Designing a minibinder against the molecular chaperone DnaJ

The site on the bacterial chaperone DnaJ poses a problem of mixed chemistry. Aromatic and aliphatic side chains, carried mostly on helices, lie among charged and polar groups. A binder has to cover the greasy surface without crowding it or burying a charge that has no partner.

The target sequence is: MTKRSETFLSLVHSDPANPLFRFSLGQCLLQEGKAQDALIHLEKAAAAKADWMMPKILLGKCYLALGQKEPAKVVLQEALQCAVSQGHEDPEAELRVLLSQL

The starting design, a 93-residue minibinder, is: NEMRELYVRAVVPIAESFVEFYGDERLAELYEEVEELAEGPVSAKLIRAIIKFLRLAIKVSGGEIKDPLEKLIKTLRGYLVEVAEEEARSENQ

All structures and effects described here are computed from models of the interface, and none has been measured. Each variant is compared with the parent sequence, meaning the best design up to that point, and every change is in the binder.

Q: What does P68A, in helix 4, do to the starting design?

A: Predicted affinity stays about the same, and the change is not kept. Alanine lies against the target's Pro19 and Leu20 just as proline does, so the ring appears dispensable for covering this patch.

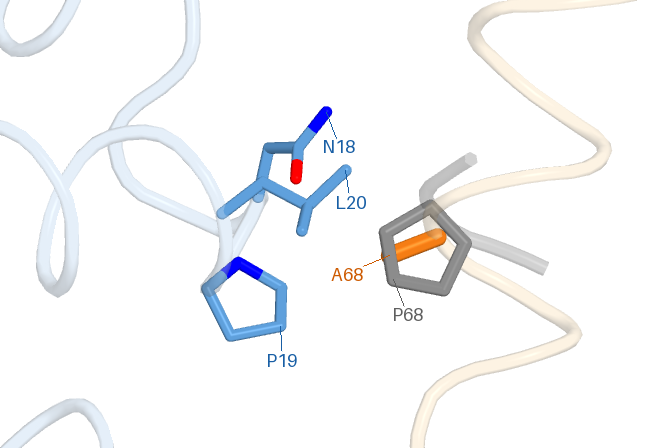
P68A beside target Asn18, Pro19 and Leu20, with the old side chain in gray, the new one in orange and target residues in blue. In every panel, a dashed line is a polar contact in that particular model; the discussion ignores those that don't recur across predictions.

Q: How does the loop change I65K fare?

A: It is predicted to weaken binding and is dropped. The binder's Ile65 rests on the target's Trp52, whereas the lysine variant cannot be placed reliably on the target. A flexible, charged chain is probably a poor substitute for a compact hydrophobic one here.

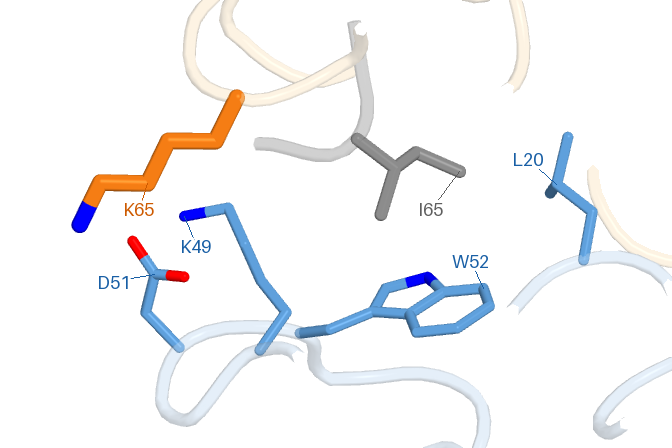
I65K, overlaid on the earlier design's pose, with target Leu20, Lys49, Asp51 and Trp52.

Q: What happens when F18V in helix 1 is combined with G23N in the following loop?

A: The calculation disfavors the pair, so the parent sequence stays. In the parent, Phe18 contacts the target's Met54 and Gly23 only grazes the target's Asp90. The variant's binding position is uncertain. Valine may be too short to reach the methionine, but the two changes cannot be judged separately.

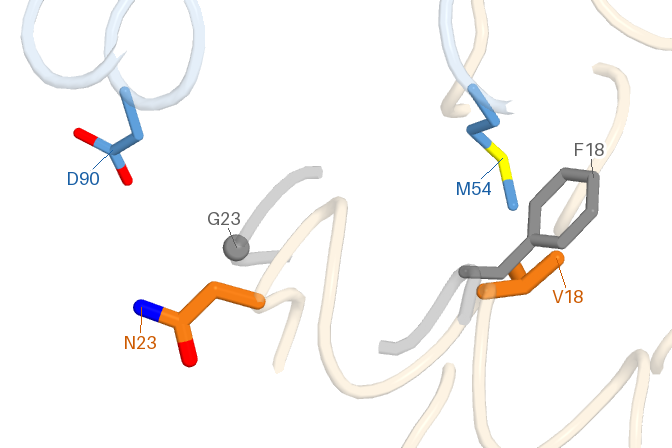
F18V and G23N with target Met54 and Asp90.

Q: What is the effect of Y22S, in a loop, together with P68W?

A: The variant is predicted to bind more weakly and is set aside. The binder's Tyr22 covers target Met53, Met54 and His88, while Pro68 meets target Pro19 and Leu20. No dependable arrangement emerges after the changes. Serine could leave a hollow, tryptophan could crowd its neighbors, or both.

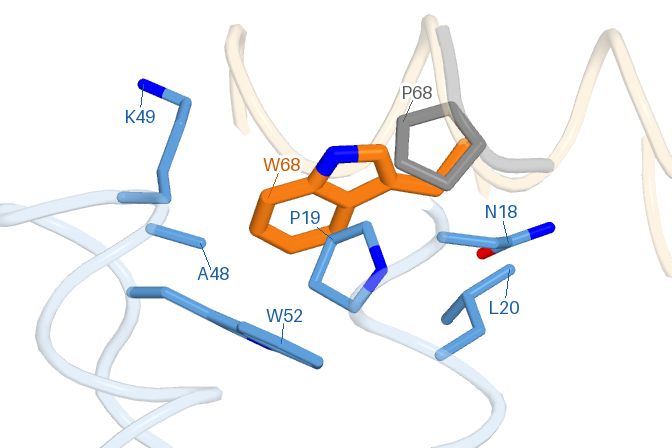
P68W, superposed on the earlier design's pose, with target Asn18, Pro19, Leu20, Ala48, Lys49 and Trp52.

Q: How does R9I, in helix 1, perform alongside P68F?

A: Predicted affinity falls, and neither change is kept. The binder's Arg9 lies along target Thr7 and Leu11 in the parent, but the model cannot settle where this variant sits. A large ring at position 68 again accompanies a loss, which suggests limited room, though R9I may also contribute.

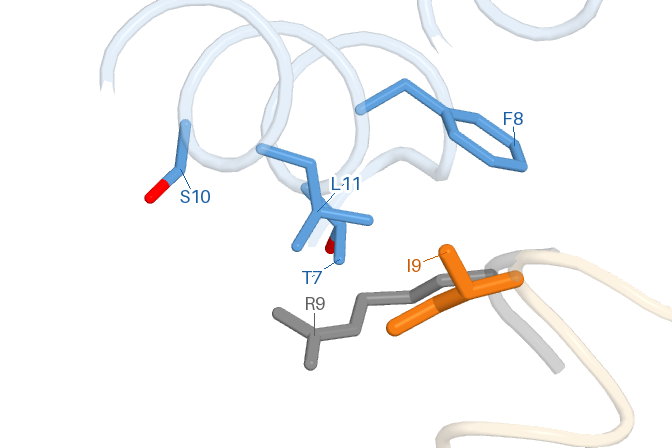
R9I with target Thr7, Phe8, Ser10 and Leu11.

Q: What does I65R do in the loop before helix 4?

A: The modelled interface deteriorates, and isoleucine stays. As with lysine, the parent's contact with target Trp52 gives way to an uncertain placement. Positively charged side chains can pair well with aromatic rings, but this position seems to prefer compact nonpolar packing.

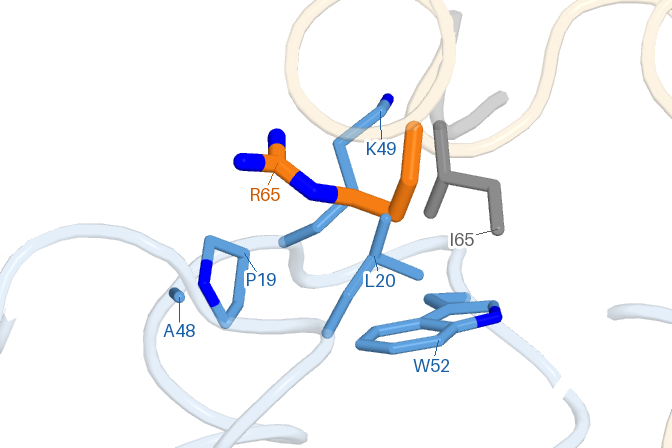
I65R, laid over the earlier design's pose, with target Pro19, Leu20, Ala48, Lys49 and Trp52.

Q: What follows from L69Y in helix 4?

A: Predicted affinity rises, and this variant becomes the parent sequence. Tyrosine contacts the target's Leu20 as leucine does, perhaps with a broader face. Helix 1 also rearranges its contacts: binder Leu6 gains target Thr7, Tyr7 gains target Phe21, and Ala10 moves from target Phe21 to Phe8. Binder Ile14 and Ser17 lose target Leu20 and Phe23, respectively. The benefit may therefore come partly from how the whole binder sits.

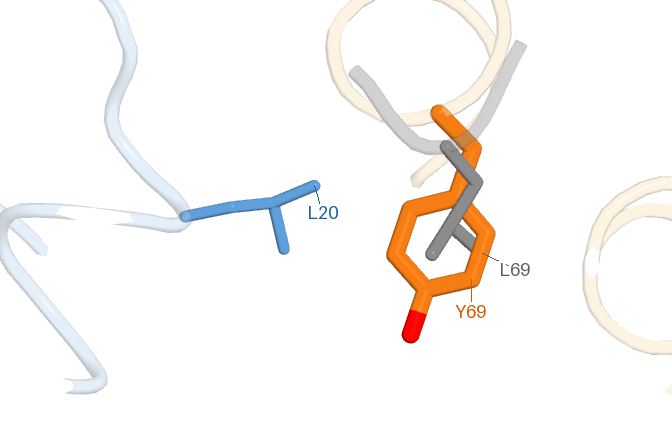
L69Y with target Leu20.

Q: How does L6I in helix 1 fare together with P68A?

A: The pair is predicted to strengthen binding, and both changes are carried forward. Binder residue 6 moves from the target's Thr7 to the more hydrophobic Leu11. Ala68 retains target Pro19 and Leu20 but gives up a contact with target Lys49. The binder's Ile65 now reaches target Leu20 and Lys49, and its Phe21 reaches target Phe23. P68A alone is neutral in the starting design, but that is a different background, so the credit cannot be divided.

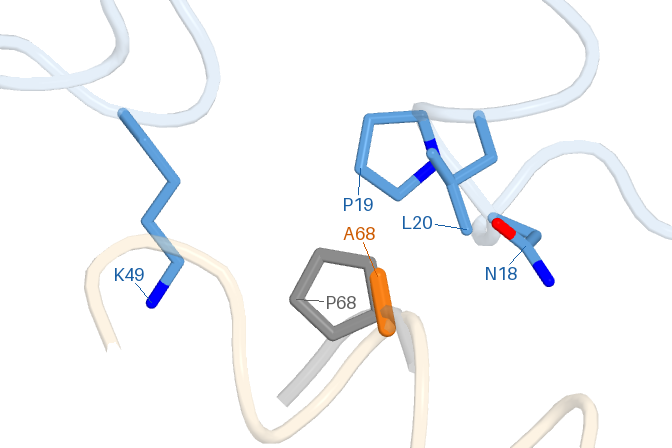
P68A with target Asn18, Pro19, Leu20 and Lys49.

Q: What is the result of E16P, in helix 1, with G23N?

A: Predicted affinity falls sharply, and the pair is discarded. The binder's Glu16 and Gly23 only brush target Arg4 and Asp90, respectively, yet the variant has no trustworthy placement. Proline lacks the backbone NH that a helix needs and may distort helix 1. Asparagine at 23 also appears in an earlier disfavored pair, so it remains a suspect too.

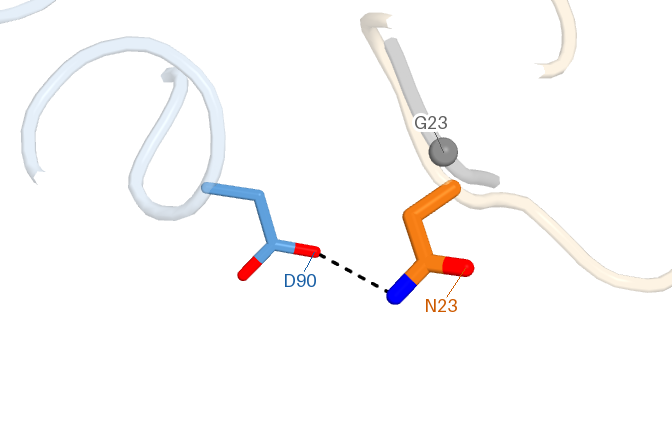
G23N with target Asp90.

Q: What do Y7F in helix 1 and G23K do together?

A: The modelled interface is essentially unchanged in quality, and the parent sequence stands. Phenylalanine keeps the tyrosine's contact with target Phe21, suggesting that the hydroxyl matters little. Lysine lies against target Asp90 and Glu94 and forms a salt bridge with the latter. That brings no net gain, possibly because exposed charges are already well served by water.

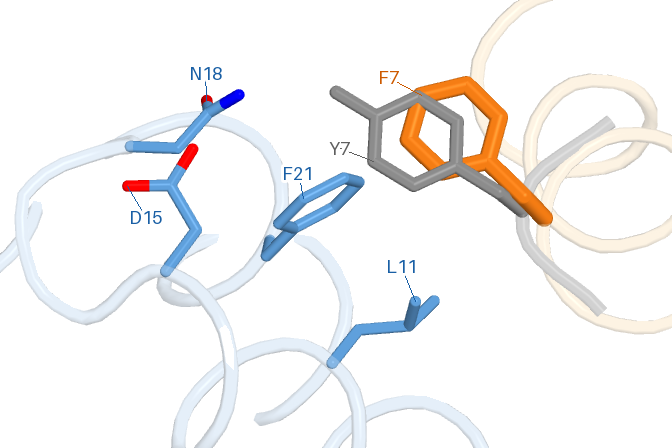
Y7F with target Leu11, Asp15, Asn18 and Phe21.

Q: How does the calculation treat I65Y?

A: It strongly disfavors the change, which is not kept. Isoleucine touches target Leu20, Lys49 and Trp52. Tyrosine holds on to Lys49 and Trp52 and adds Pro19 and Ala48, but loses Leu20. Elsewhere, binder Phe18 picks up target Leu20, and binder Glu64 hydrogen-bonds to the backbone of target Met53. These added contacts do not explain the loss. Together with the lysine and arginine results, it suggests that isoleucine's compact shape suits this spot.

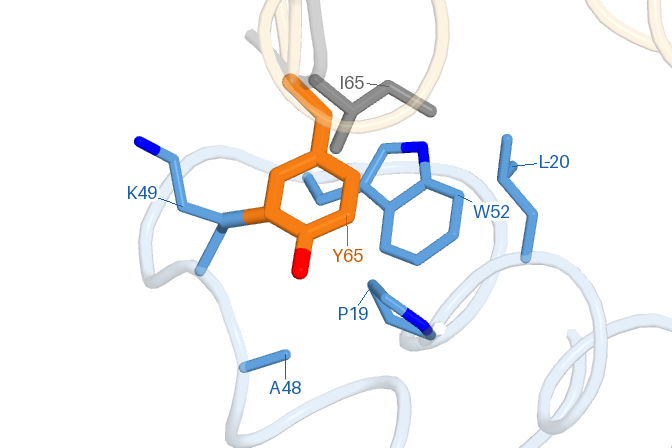
I65Y with target Pro19, Ala48, Lys49 and Trp52.

Q: What comes of the charge reversal E64K in the same loop?

A: The variant is predicted to bind much more weakly, so glutamate stays. In the parent, Glu64 hydrogen-bonds to target Gln86 and His88. Lysine loses those bonds, although it still touches Gln86, forms a salt bridge with target Asp51 and makes a backbone hydrogen bond with target Lys49. The new pairing apparently cannot replace what a hydrogen-bond-accepting carboxylate provides.

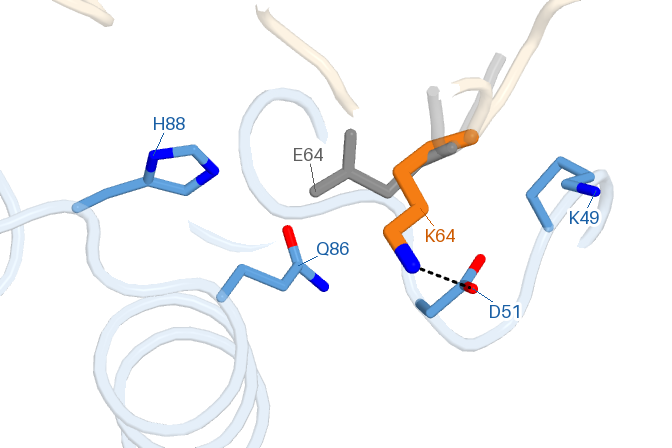
E64K with target Lys49, Asp51, Gln86 and His88.

Q: What is the effect of P13I in helix 1?

A: The modelled interface improves, and Ile13 joins the parent sequence. Both residues lie against target Arg4 and Phe8, and binder Ile6 even loses target Leu11, so the contacts alone give no explanation. Isoleucine may cover the phenylalanine better, and it restores a backbone NH that could steady the helix.

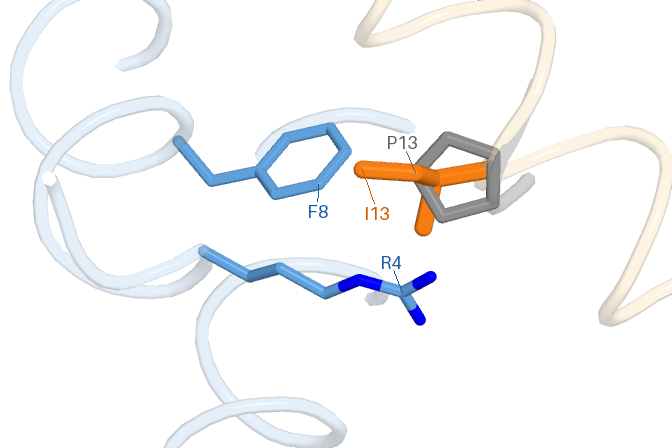
P13I with target Arg4 and Phe8.

Q: How does S17V in helix 1 fare with G23S?

A: The calculation favors the pair, and both changes are adopted. Valine exchanges serine's hydrogen bond to target Gln27 for packing against Gln27 and Phe23. The binder's new Ser23 hydrogen-bonds to target Asp90, which glycine hardly reaches. Binder Ser61 gains a backbone hydrogen bond with target His88, while binder Glu64 loses its bond to target Gln86. Each new side chain seems suited to its surroundings, but neither is tested alone.

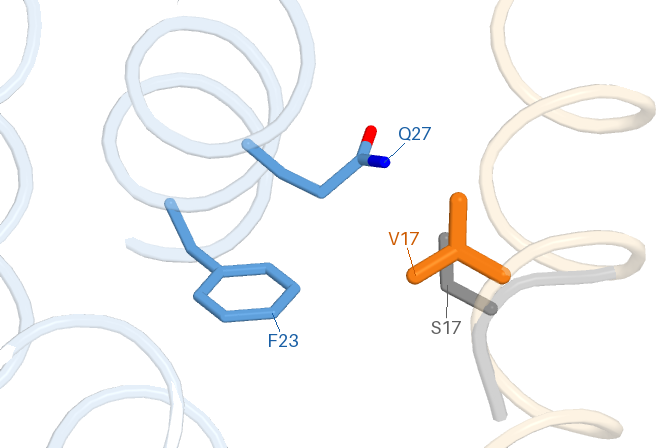
S17V with target Phe23 and Gln27.

Q: What happens with Y69L in the current parent sequence?

A: Predicted affinity drops, and tyrosine is retained. Leucine still meets target Leu20, as does binder Phe18 now. However, the binder's Phe21 loses target Phe23, and its Ser23 loses the hydrogen bond to target Asp90. This agrees with the L69Y result and suggests that the tyrosine influences contacts well beyond its own.

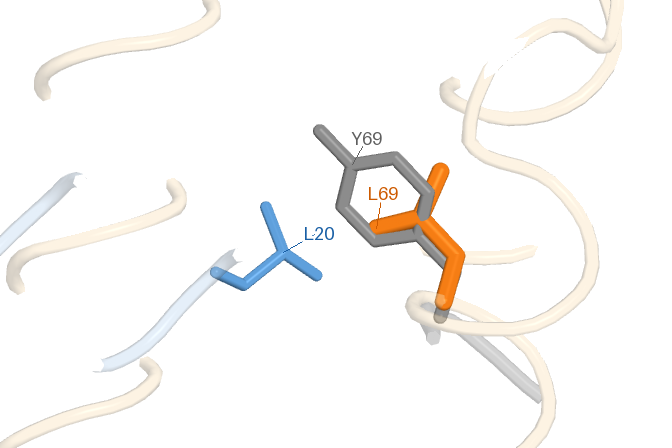
Y69L with target Leu20.

Q: What does E5N do near the start of helix 1?

A: Predicted binding hardly moves, and the change is not taken up. Neither glutamate nor asparagine makes a lasting contact with the target, which probably explains why removing the charge matters so little.

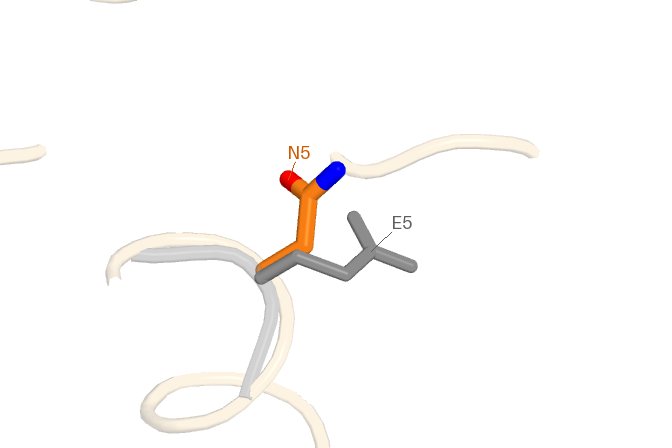
E5N, with no target residue near enough to be drawn.

Q: What is the outcome of A10G, in helix 1, with S23K?

A: The calculation rates the pair about level with the parent sequence, which stays. The binder's Ala10 rests on target Phe8, whereas glycine only skims Thr7, Phe8 and Leu11. Lysine gives up serine's hydrogen bond and makes only glancing contact with target Asp90 and Glu94. Binder Ile6 and Tyr7 gain target Ser10 and Leu11, respectively, which may offset the losses.

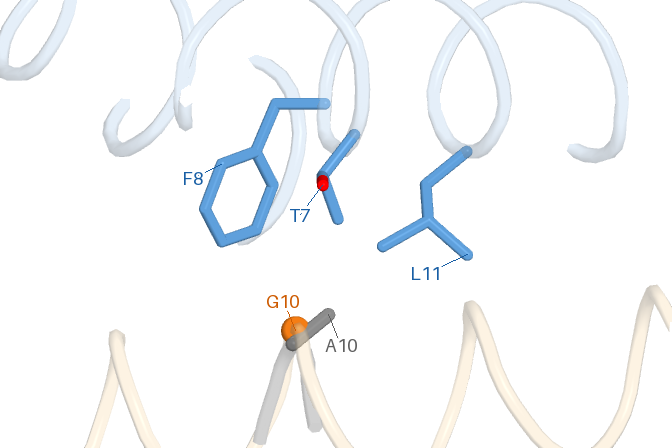
A10G with target Thr7, Phe8 and Leu11.

Q: How does S23K fare with L72M in helix 4?

A: This combination is predicted to weaken binding and is dropped. Lysine trades the hydrogen bond with target Asp90 for a salt bridge with target Glu94. Methionine touches target Leu20 and Phe21, as leucine does. Elsewhere, binder Phe18 loses target Met54 and binder Glu64 loses target Asp51. Lysine at 23 is tolerated in other pairs, so the more flexible methionine may be responsible, but this is not isolated.

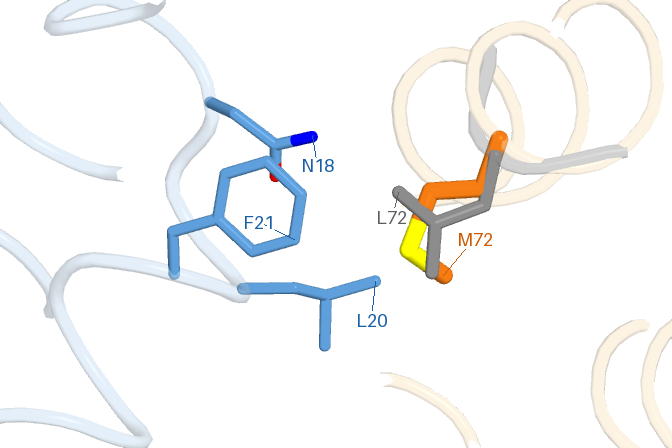
L72M with target Asn18, Leu20 and Phe21.

Q: What is the effect of N92P at the end of helix 4?

A: Predicted affinity is about the same, and the parent sequence is kept. Neither residue has a persistent contact with the target, and a proline so near the chain's end probably disturbs little.

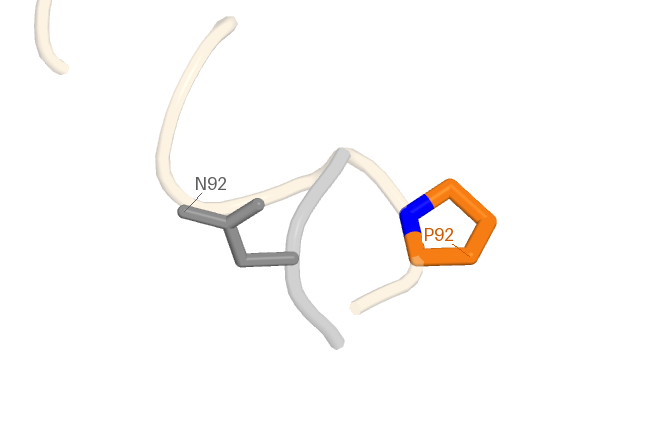
N92P, with no target residue within drawing range.

The best design overall carries L6I, P13I, S17V, G23S, P68A and L69Y. It is predicted to bind far more tightly than the starting design, and its interface is modelled with confidence.

Its sequence is: NEMREIYVRAVVIIAEVFVEFYSDERLAELYEEVEELAEGPVSAKLIRAIIKFLRLAIKVSGGEIKDAYEKLIKTLRGYLVEVAEEEARSENQ

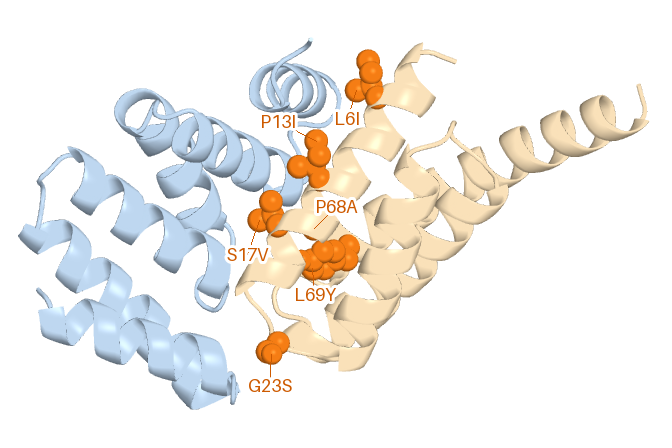
The whole final complex, with the target in pale blue, the binder in pale orange and side chains that differ from the start as orange spheres.

For this target, the predictions favor a broad hydrophobic face with well-placed polar groups. Along the binder's helix 1, Ile6, Tyr7, Ala10, Ile13 and Ile14 cover target Phe8, Leu11 and Phe21, and Val17 meets target Phe23 and Gln27. The binder's aromatic Phe18, Phe21 and Tyr22 gather around target Met54. Near target Leu20, the favored binder residues are a compact isoleucine at 65, a small residue at 68, tyrosine at 69 and leucine at 72.

Among polar positions, the calculation prefers glutamate to lysine at binder position 64, and the favored design has Ser23 bonded to target Asp90. It also pairs binder Glu16 with target Arg4 and binder Lys71 with target Asp15, though neither salt bridge is tested in isolation.

The clearest things to avoid, according to the predictions, are lysine, arginine or tyrosine at binder position 65 and charge reversal at 64. Proline within helix 1 is also best avoided. Large rings at 68, smaller residues at 18 or 22 and asparagine at 23 are suspect on the weaker evidence of paired changes. A new salt bridge or extra contacts do not by themselves raise predicted affinity, so each side chain is best judged by its fit and by its effect on the rest of the interface.